Mutations in a minibinder against a YaeQ family protein

The target is a YaeQ family protein from Gammaproteobacteria: MALTATLRKVRINISDLTRHYYQAHSLTVAQHPSETDIRLMVRLLAFMRHADEDLSFTKGLSTDDEPELWQKAPDGRIVLWVELGEPSVKRIKQALSRAEQVVVYSYGGRSAEEWWNKHKVELGQLPRLEIFHLAEPQPAQLGELCQRSMDLFATLQEEEIQLTDGSHSLDLQLTRWR

The starting binder is: HMSEEEKKKLNKKEAFKLAPILTSLQMAAVAYENEIEANKDKPTAQDEINKVIVKVLQGQIDIVKALLKALG

This is the structural model for those sequences.
């Protein structure tokens, strides 16, 4: 049997007090066989922060020339390009040439911090780029919510996210690196 | 007559009060919906009551969403 994607059914109720966005989304998200539960949940966190009718998950890990998420205008312009992890500066510059805004969600401990310290001078000079970091132990805590079927309720304010599935609650704090 | 700055502060304060209410209503509605779905093969009289409760909760959810959008 070949490895197949795991399908996750996700209902997300979003209360974003910064954007004044109060919507529910029903999603079916494909988790690539090489994608950890932690990465999947960080993808969902990024979705919550940028949720819009025109925000879409892409093929992500299956292709080098697409983001994790993008939002396209009706004329096909890429308004928002969302990257996860520790993308190369070259990849970020390529995203900036294609999209009006680029956001990176880095997560984890030492590897993410070393990535930022190595590149922060160059990344700090780039326009239309935001970089956020989810420090340990938050990625592991977020990954523990991952189930085949999820009902999620998120309240967002700036870099703070209060997330619950009805049984467990997390208070998450993103750090703005850029 | 309140200034625009005072209206914005009041609106943010009211939004902080309404956001947890919205979450509680949505969680309650989802809990009833899940119970109805769990019993779909052998429905009970309670499931019919729960369907009415969901409709009432959804009405309240819609009102709170509209209030939050008006405050933004």
């Amino acid at each position: 049997m070949a490895l197949t994607a795991t399908l996750r059914k996700v209902r997300i109720n979003i209360s974003d007090l910064t954007r004044h966005y109060y919507q529910a989304h029903s999603l079916t998200v494909a988790q690539h066989p090489s994608e950890t539960d932690i990465r999947l949940m960080v993808r969902l966190l990024a979705f919550m922060r940028h949720a819009d009718e025109d925000l879409s998950f892409t093929k992500g890990l299956s292709t080098d020339d697409e983001p994790e998420l993008w939002q396209k205008a009706p004329d096909g312009r890429i308004v928002l390009w969302v990257e996860l992890g520790e993308p190369s500066v070259k990849r970020i510059k390529q995203a900036l040439s294609r999209a009006e805004q680029v956001v990176v969600y880095s997560y984890g401990g030492r590897s993410a911090e070393e990535w930022w310290n190595k590149h922060k001078v160059e990344l700090g000079q780039l326009p239309r780029l935001e970089i956020f970091h989810l420090a340990e132990p938050q990625p592991a805590q977020l990954g523990e919510l991952c189930q085949r079927s999820m009902d999620l309720f998120a309240t967002l304010q700036e870099e703070e996210i209060q997330l619950t599935d009805g049984s467990h609650s997390l208070d998450l704090q993103l750090t703005r690196w850029r | 007559h309140m200034s625009e700055e005072e209206k914005k502060k009041l609106n943010k304060k009211e939004a902080f009060k309404l956001a947890p209410i919205l979450t509680s209503l949505q969680m309650a509605a989802v809990a009833y919906e899940n119970e109805i779905e769990a019993n779909k093969d052998k429905p009970t009289a309670q499931d019919e009551i729960n369907k009415v409760i969901v409709k009432v909760l959804q009405g309240q959810i819609d009102i709170v969403k509209a209030l939050l959008k008006a405050l933004g």

All structures and effects on binding described here are computed predictions, not measurements.

1. Does the binder mutation pair Val30→Ile/Asn34→Tyr disrupt association with the target? Prediction: yes, association is weaker than for the parent, the best design so far, which is kept until a variant beats it. Asn34 hydrogen-bonds to the target's Arg11 and Asp151, whereas tyrosine keeps only the Asp151 bond. Ile30 still touches target Phe153 but trades Asp151 for Arg11. The lost bond may matter, though neither mutation is tested alone.

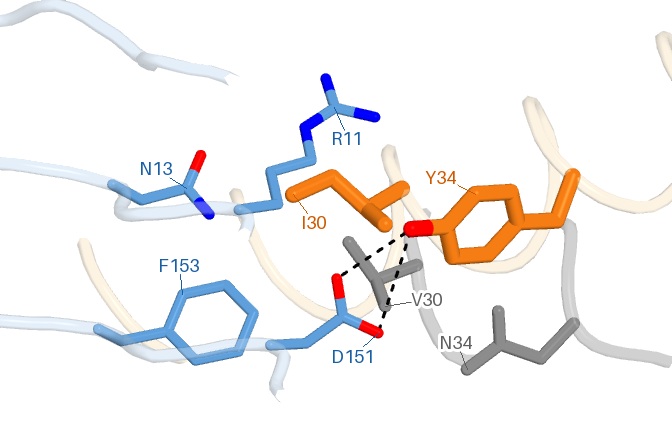
Val30→Ile/Asn34→Tyr, with old side chains in gray, new ones in orange, and target Arg11, Asn13, Asp151 and Phe153 in blue. Throughout, dashed lines are the polar contacts of just the one model drawn; some don't hold up in repeat predictions, and the text doesn't count them.

2. Would the Lys65→Gly/Leu68→Phe variant hurt the binder's grip? Prediction: no, binding should hold steady, and the parent stays. Both original side chains rest against target Tyr22. Glycine hardly reaches it, and Phe68 lies against target Leu17 instead. New packing elsewhere, on the target's Ser15, Phe153 and Gln162, may offset these losses and that of binder Asn34's bond to target Asp151.

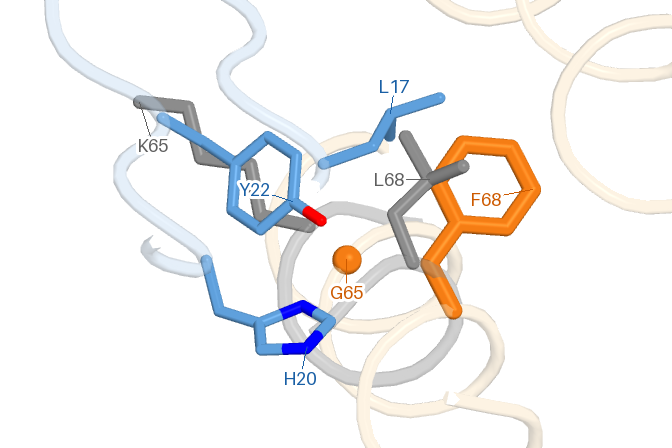
Lys65→Gly/Leu68→Phe near target Leu17, His20 and Tyr22, with the parent laid onto the new pose.

3. Is Ala15→Ile/Ala19→Gly harmful or helpful to the complex? Prediction: very harmful, leaving no reliable binding arrangement. In the parent, Ala19 sits against target Leu17 and Ala15 grazes it. Glycine removes a packing methyl group and tends to loosen helices, while isoleucine adds bulk, so either could be responsible.

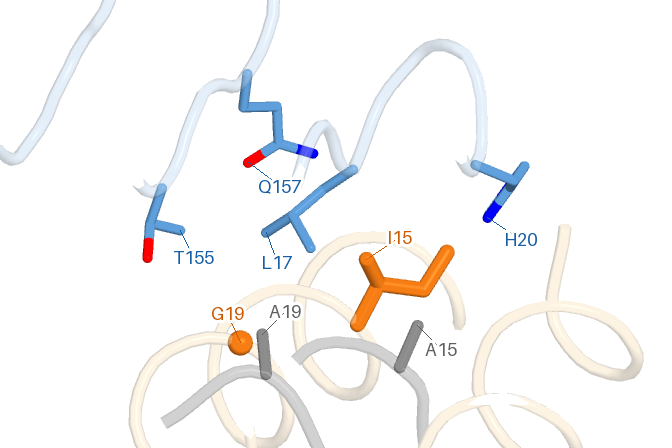
Ala15→Ile/Ala19→Gly beside target Leu17, His20, Thr155 and Gln157.

4. Can you tell whether Gln26→Val/Lys69→Ser binds more tightly or more loosely than the parent? Prediction: more loosely. Valine preserves Gln26's packing against the target's Asn13 and Phe153, but lacks its polar amide. Serine gives up most of Lys69's contact with target Tyr22. Shorter reach at either position could explain the decline.

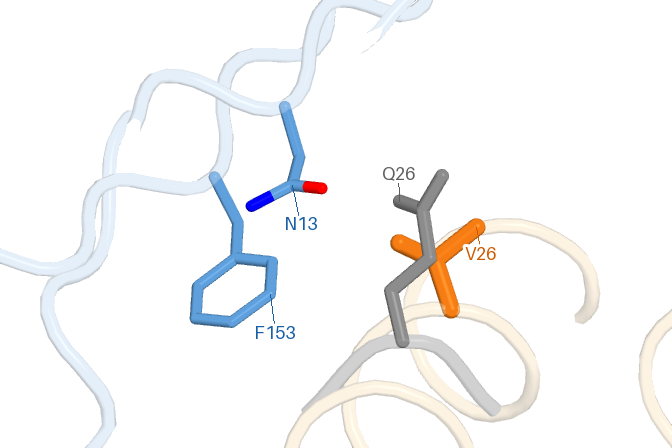
Gln26→Val with target Asn13 and Phe153.

5. Does Phe16→Ser/Thr23→Asn disrupt association? Prediction: no, association is essentially unaffected, and the parent is retained. Ser16 loses the phenyl ring's contacts with target Leu17 and Gln157, while Asn23, like threonine, only brushes target Phe153 and Thr155. This suggests that the binder can do without a ring at position 16.

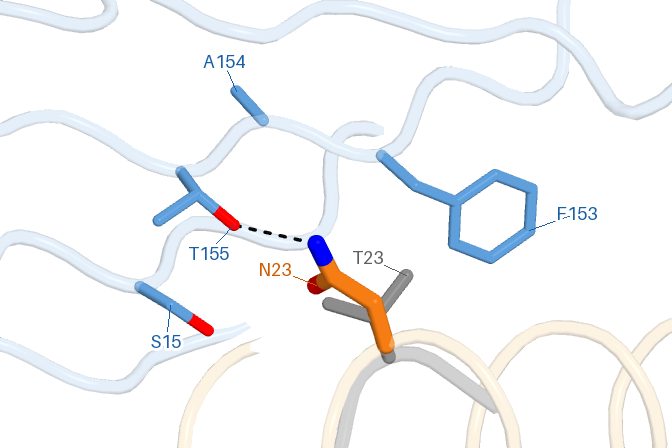
Thr23→Asn near target Ser15, Phe153 and Thr155.

6. Would Met27→Trp/Leu68→Val hurt the binder's grip? Prediction: yes, severely, and the binder can no longer be placed with confidence. The parent's Met27 lies against target Phe153, and its Leu68 against target Tyr22. Tryptophan may be too bulky for the first site, or valine too short for the second.

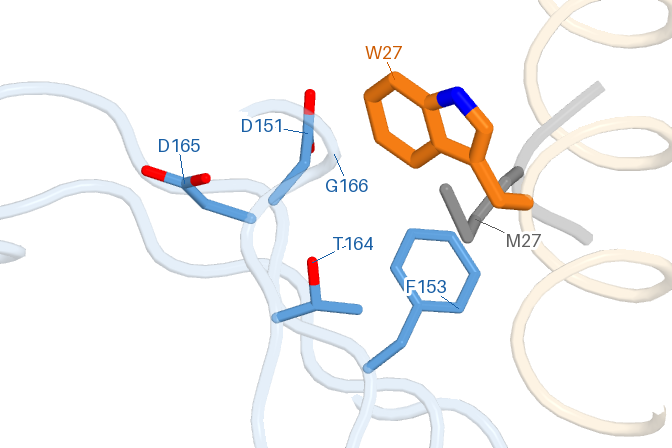
Met27→Trp beside target Asp151, Phe153, Thr164 and Gly166.

7. Is Thr23→Ser harmful or helpful to the complex? Prediction: harmful. Threonine skims the target's Phe153 and Thr155; serine does the same and also grazes target Thr164. The mutation removes only a methyl group, and these faint contacts do not explain the loss.

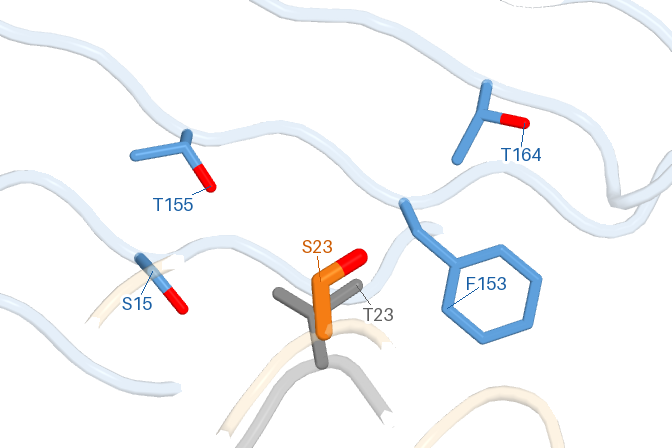
Thr23→Ser among target Ser15, Phe153, Thr155 and Thr164.

8. Would you expect Glu33→Pro/Lys69→Arg to bind more tightly or more loosely than the parent? Prediction: far more loosely, with no dependable placement on the target. Binder Glu33 forms a salt bridge with target Arg11, and binder Lys69 leans on target Tyr22. Proline removes the charge and interrupts helical hydrogen bonding, making it the likelier cause, although arginine's effect is not isolated.

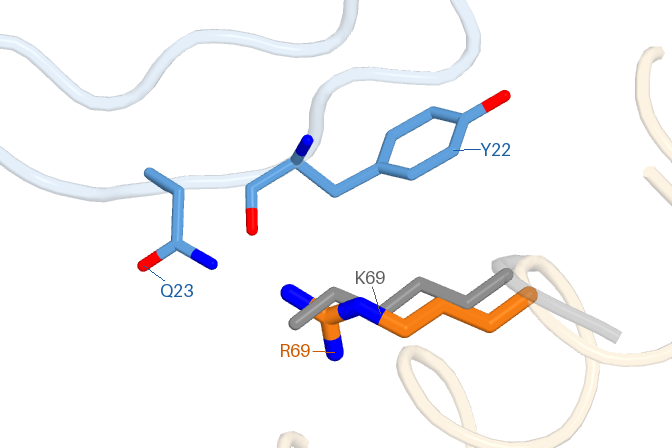
Lys69→Arg near target Tyr22 and Gln23, with the variant laid onto the parent's pose.

9. Does Lys12→Met disrupt association? Prediction: no, association is strongly promoted, and this variant becomes the parent. Lys12, in the binder's first helix, has no lasting contact with the target, whereas methionine lightly touches target Leu17 and Gln157. An uncharged, flexible side chain may suit the leucine's surroundings better, but so little contact hardly accounts for so large a gain.

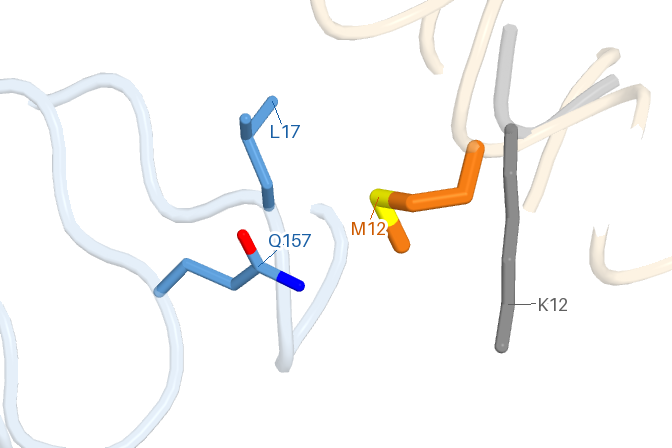
Lys12→Met with target Leu17 and Gln157.

10. Would Met27→Ile/Lys69→Leu hurt the binder's grip? Prediction: no, it would improve it, and both mutations join Met12 in the parent. Ile27 keeps methionine's contact with target Phe153 and adds target Gly166. Leu69, in the second helix, rests on target Tyr22 as lysine did, but without the charge. Better nonpolar packing at either aromatic ring is plausible, and the credit cannot be divided.

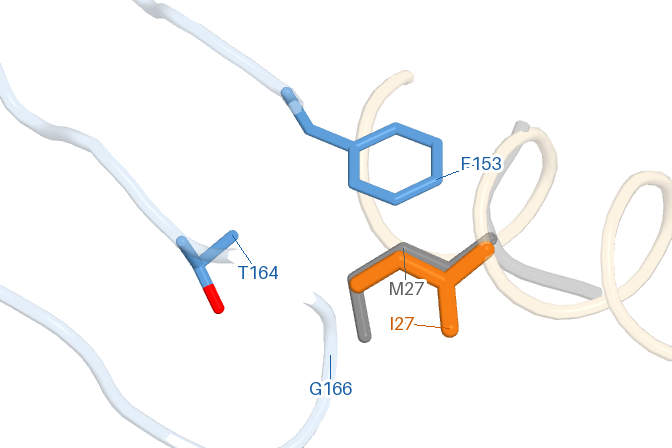
Met27→Ile beside target Phe153, Thr164 and Gly166.

11. Is Gln26→Asn/Leu69→Phe harmful or helpful to the complex? Prediction: very harmful. In the current parent, Gln26 hydrogen-bonds to target Asn13. Asparagine, one carbon shorter, still contacts the target's Asn13 and Phe153 but loses that bond. Phe69 only skims target His20 and Tyr22, giving up leucine's packing. A new hydrogen bond from binder Thr23 to target Thr155 apparently cannot compensate.

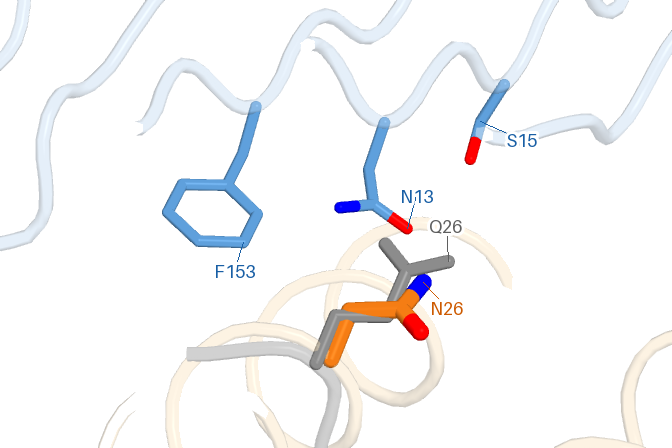
Gln26→Asn with target Asn13, Ser15 and Phe153.

12. Can you say whether Gln26→Asn/Leu69→Pro binds more tightly or more loosely than the parent? Prediction: far more loosely. Asn26 again misses the bond to target Asn13. Pro69 leaves target Tyr22 and may distort the second helix, and binder Asn34 loses its bond to target Arg11. Asn26 is a shared suspect in this variant and the previous one, but both also disturb position 69.

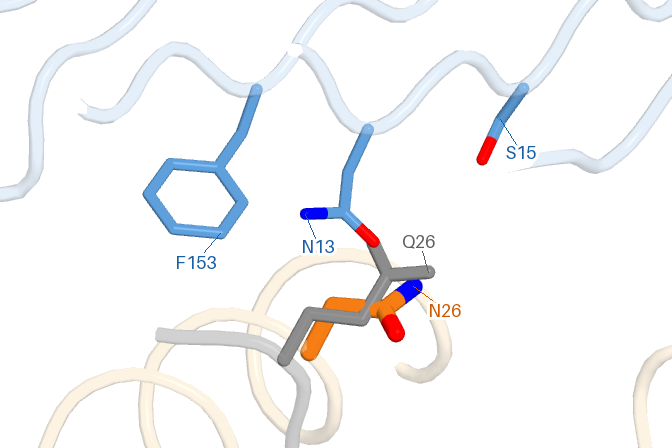
Gln26→Asn alongside target Asn13, Ser15 and Phe153.

13. Does Leu68→Val/Gly72→Leu disrupt association? Prediction: yes, greatly. Leu72 settles against target His20, which glycine only grazed, but Val68 loses leucine's firm contact with target Tyr22. The first helix also seems to shift, as binder Ala19 leaves target Leu17 and binder Gln26 leaves target Asn13. Both variants carrying Val68 fare badly, suggesting that valine fits poorly, though it is never tested alone.

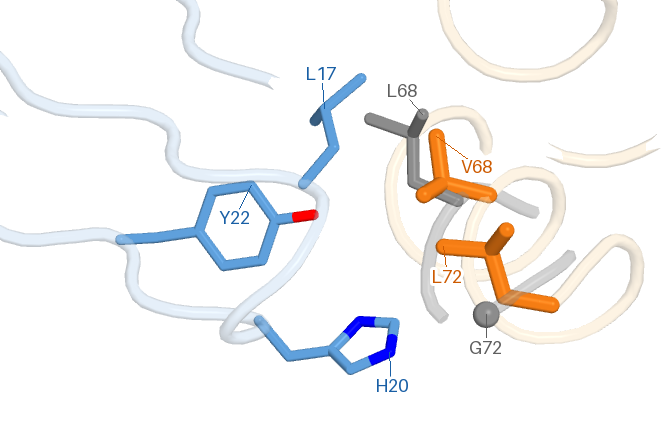
Leu68→Val/Gly72→Leu near target Leu17, His20 and Tyr22, with the parent laid onto the new pose.

14. Would Gly72→Pro hurt the binder's grip? Prediction: yes, it would weaken binding. The binder's terminal glycine brushes target His20, while proline makes no stable contact. That is little to lose, so proline's constraint on the backbone just beyond the helix may also contribute.

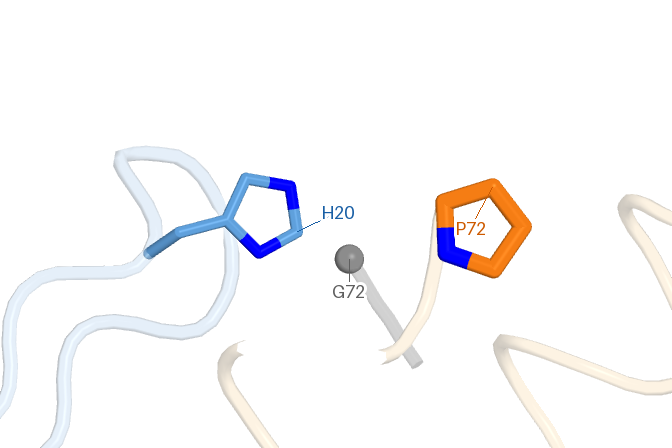
Gly72→Pro near target His20.

15. Is Phe16→Met/Leu68→Phe harmful or helpful to the complex? Prediction: very harmful. Met16 leaves target Leu17 and spreads over the target's Thr155, Leu156, Gln157, Glu160 and Gln162. Phe68 keeps target Tyr22 and adds Leu17. Yet binder Ala19 loses target Leu17, and binder Gln26 switches its hydrogen bond from target Asn13 to Ser15. The added contacts seem to displace more useful ones.

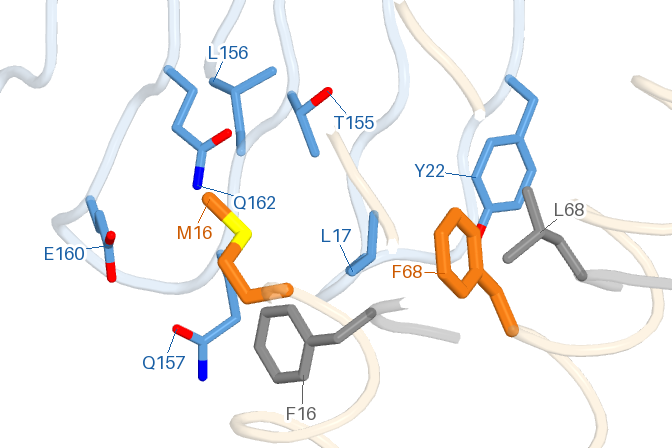
Phe16→Met/Leu68→Phe among target Leu17, Tyr22, Thr155, Gln157 and Gln162.

16. Would you expect Phe16→Ile/Leu67→Met to bind more tightly or more loosely than the parent? Prediction: more tightly, and both mutations are carried forward. Ile16 keeps target Gln157 but releases target Leu17, and binder Met12 now nestles against both. Position 67 has no lasting target contact before or after. The smaller isoleucine may make room for Met12, though an indirect effect of Met67 remains possible.

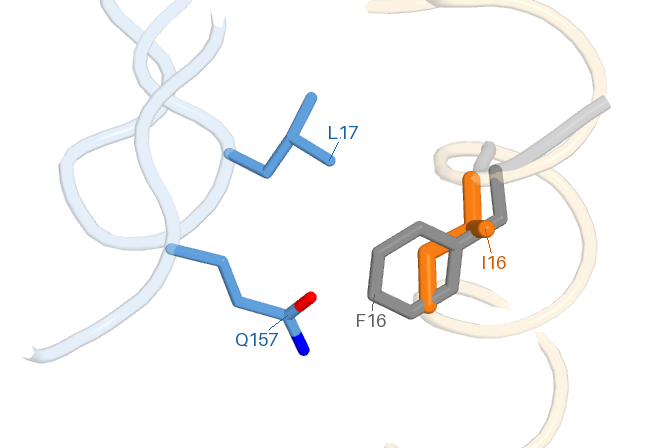
Phe16→Ile with target Leu17 and Gln157.

17. Does Gly72→Lys disrupt association? Prediction: no, association is about the same, so the parent keeps glycine. Lysine lies against target His20, which glycine scarcely reaches. Extra contact at this end of the binder appears to add little.

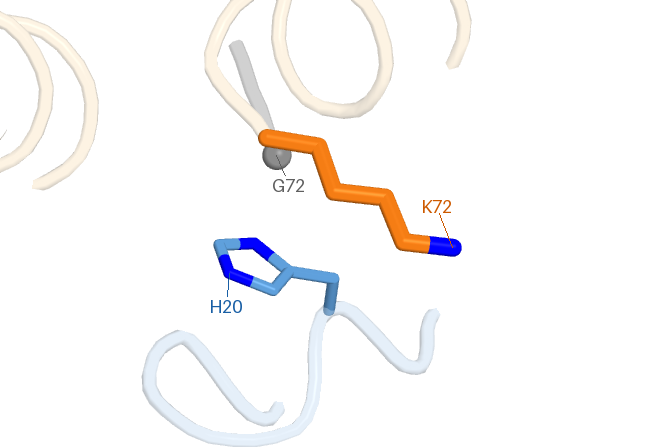
Gly72→Lys beside target His20.

18. Would Glu33→Asp/Asn34→Trp hurt the binder's grip? Prediction: yes, it would weaken binding. Asp33 preserves the salt bridge with target Arg11. Trp34, like tyrosine earlier, keeps the hydrogen bond to target Asp151 but loses the one to Arg11, and binder Gln26 loses its bond to target Asn13. Asparagine's amide can both donate and accept hydrogen bonds, which may suit the oppositely charged Arg11 and Asp151 better than either ring.

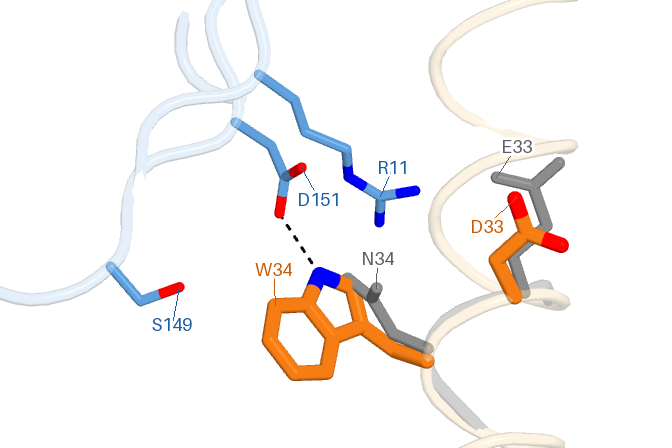
Glu33→Asp/Asn34→Trp with target Arg11, Ser149 and Asp151.

The best design overall carries Lys12→Met/Phe16→Ile/Met27→Ile/Leu67→Met/Lys69→Leu. It is predicted to bind far better than the starting binder, with a confidently modelled interface.

Its sequence is: HMSEEEKKKLNMKEAIKLAPILTSLQIAAVAYENEIEANKDKPTAQDEINKVIVKVLQGQIDIVKAMLLALG

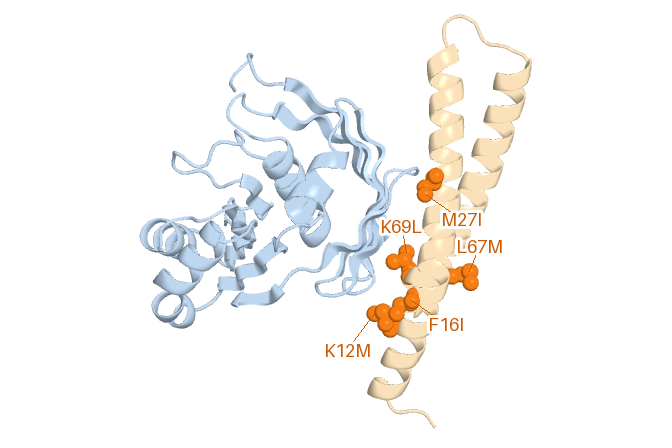
The whole final complex, with the target in pale blue, the binder in pale orange, and side chains that differ from the start as orange spheres.

What, then, does this target want from a binder? The predictions favor nonpolar side chains of modest size along the binder's first helix. Met12, Ile16 and Ala19 cover the target's Leu17 and Gln157, with methionine at position 12 giving the only gain traced to a single mutation. Further along, the binder's Ile27 and Val30 rest on target Phe153, and threonine is preferred to serine at position 23.

The favored polar residues on that helix match partners on the target's strands. Binder Gln26 has the length to bond with target Asn13, binder Glu33 offers a negative charge to target Arg11, and binder Asn34 links target Arg11 and Asp151. On the second helix, the binder's Leu68 and Leu69 give target Tyr22 a nonpolar surface, while its Lys65 seems more dispensable.

The predictions disfavor variants with proline at binder position 33, 69 or 72, glycine at 19, shorter side chains at 26 or 68, or large rings at 27 or 34, although most of that evidence comes from paired mutations. They also favor preserving binder Ala19's contact with target Leu17 and binder Gln26's bond to target Asn13 over adding new contacts at their expense.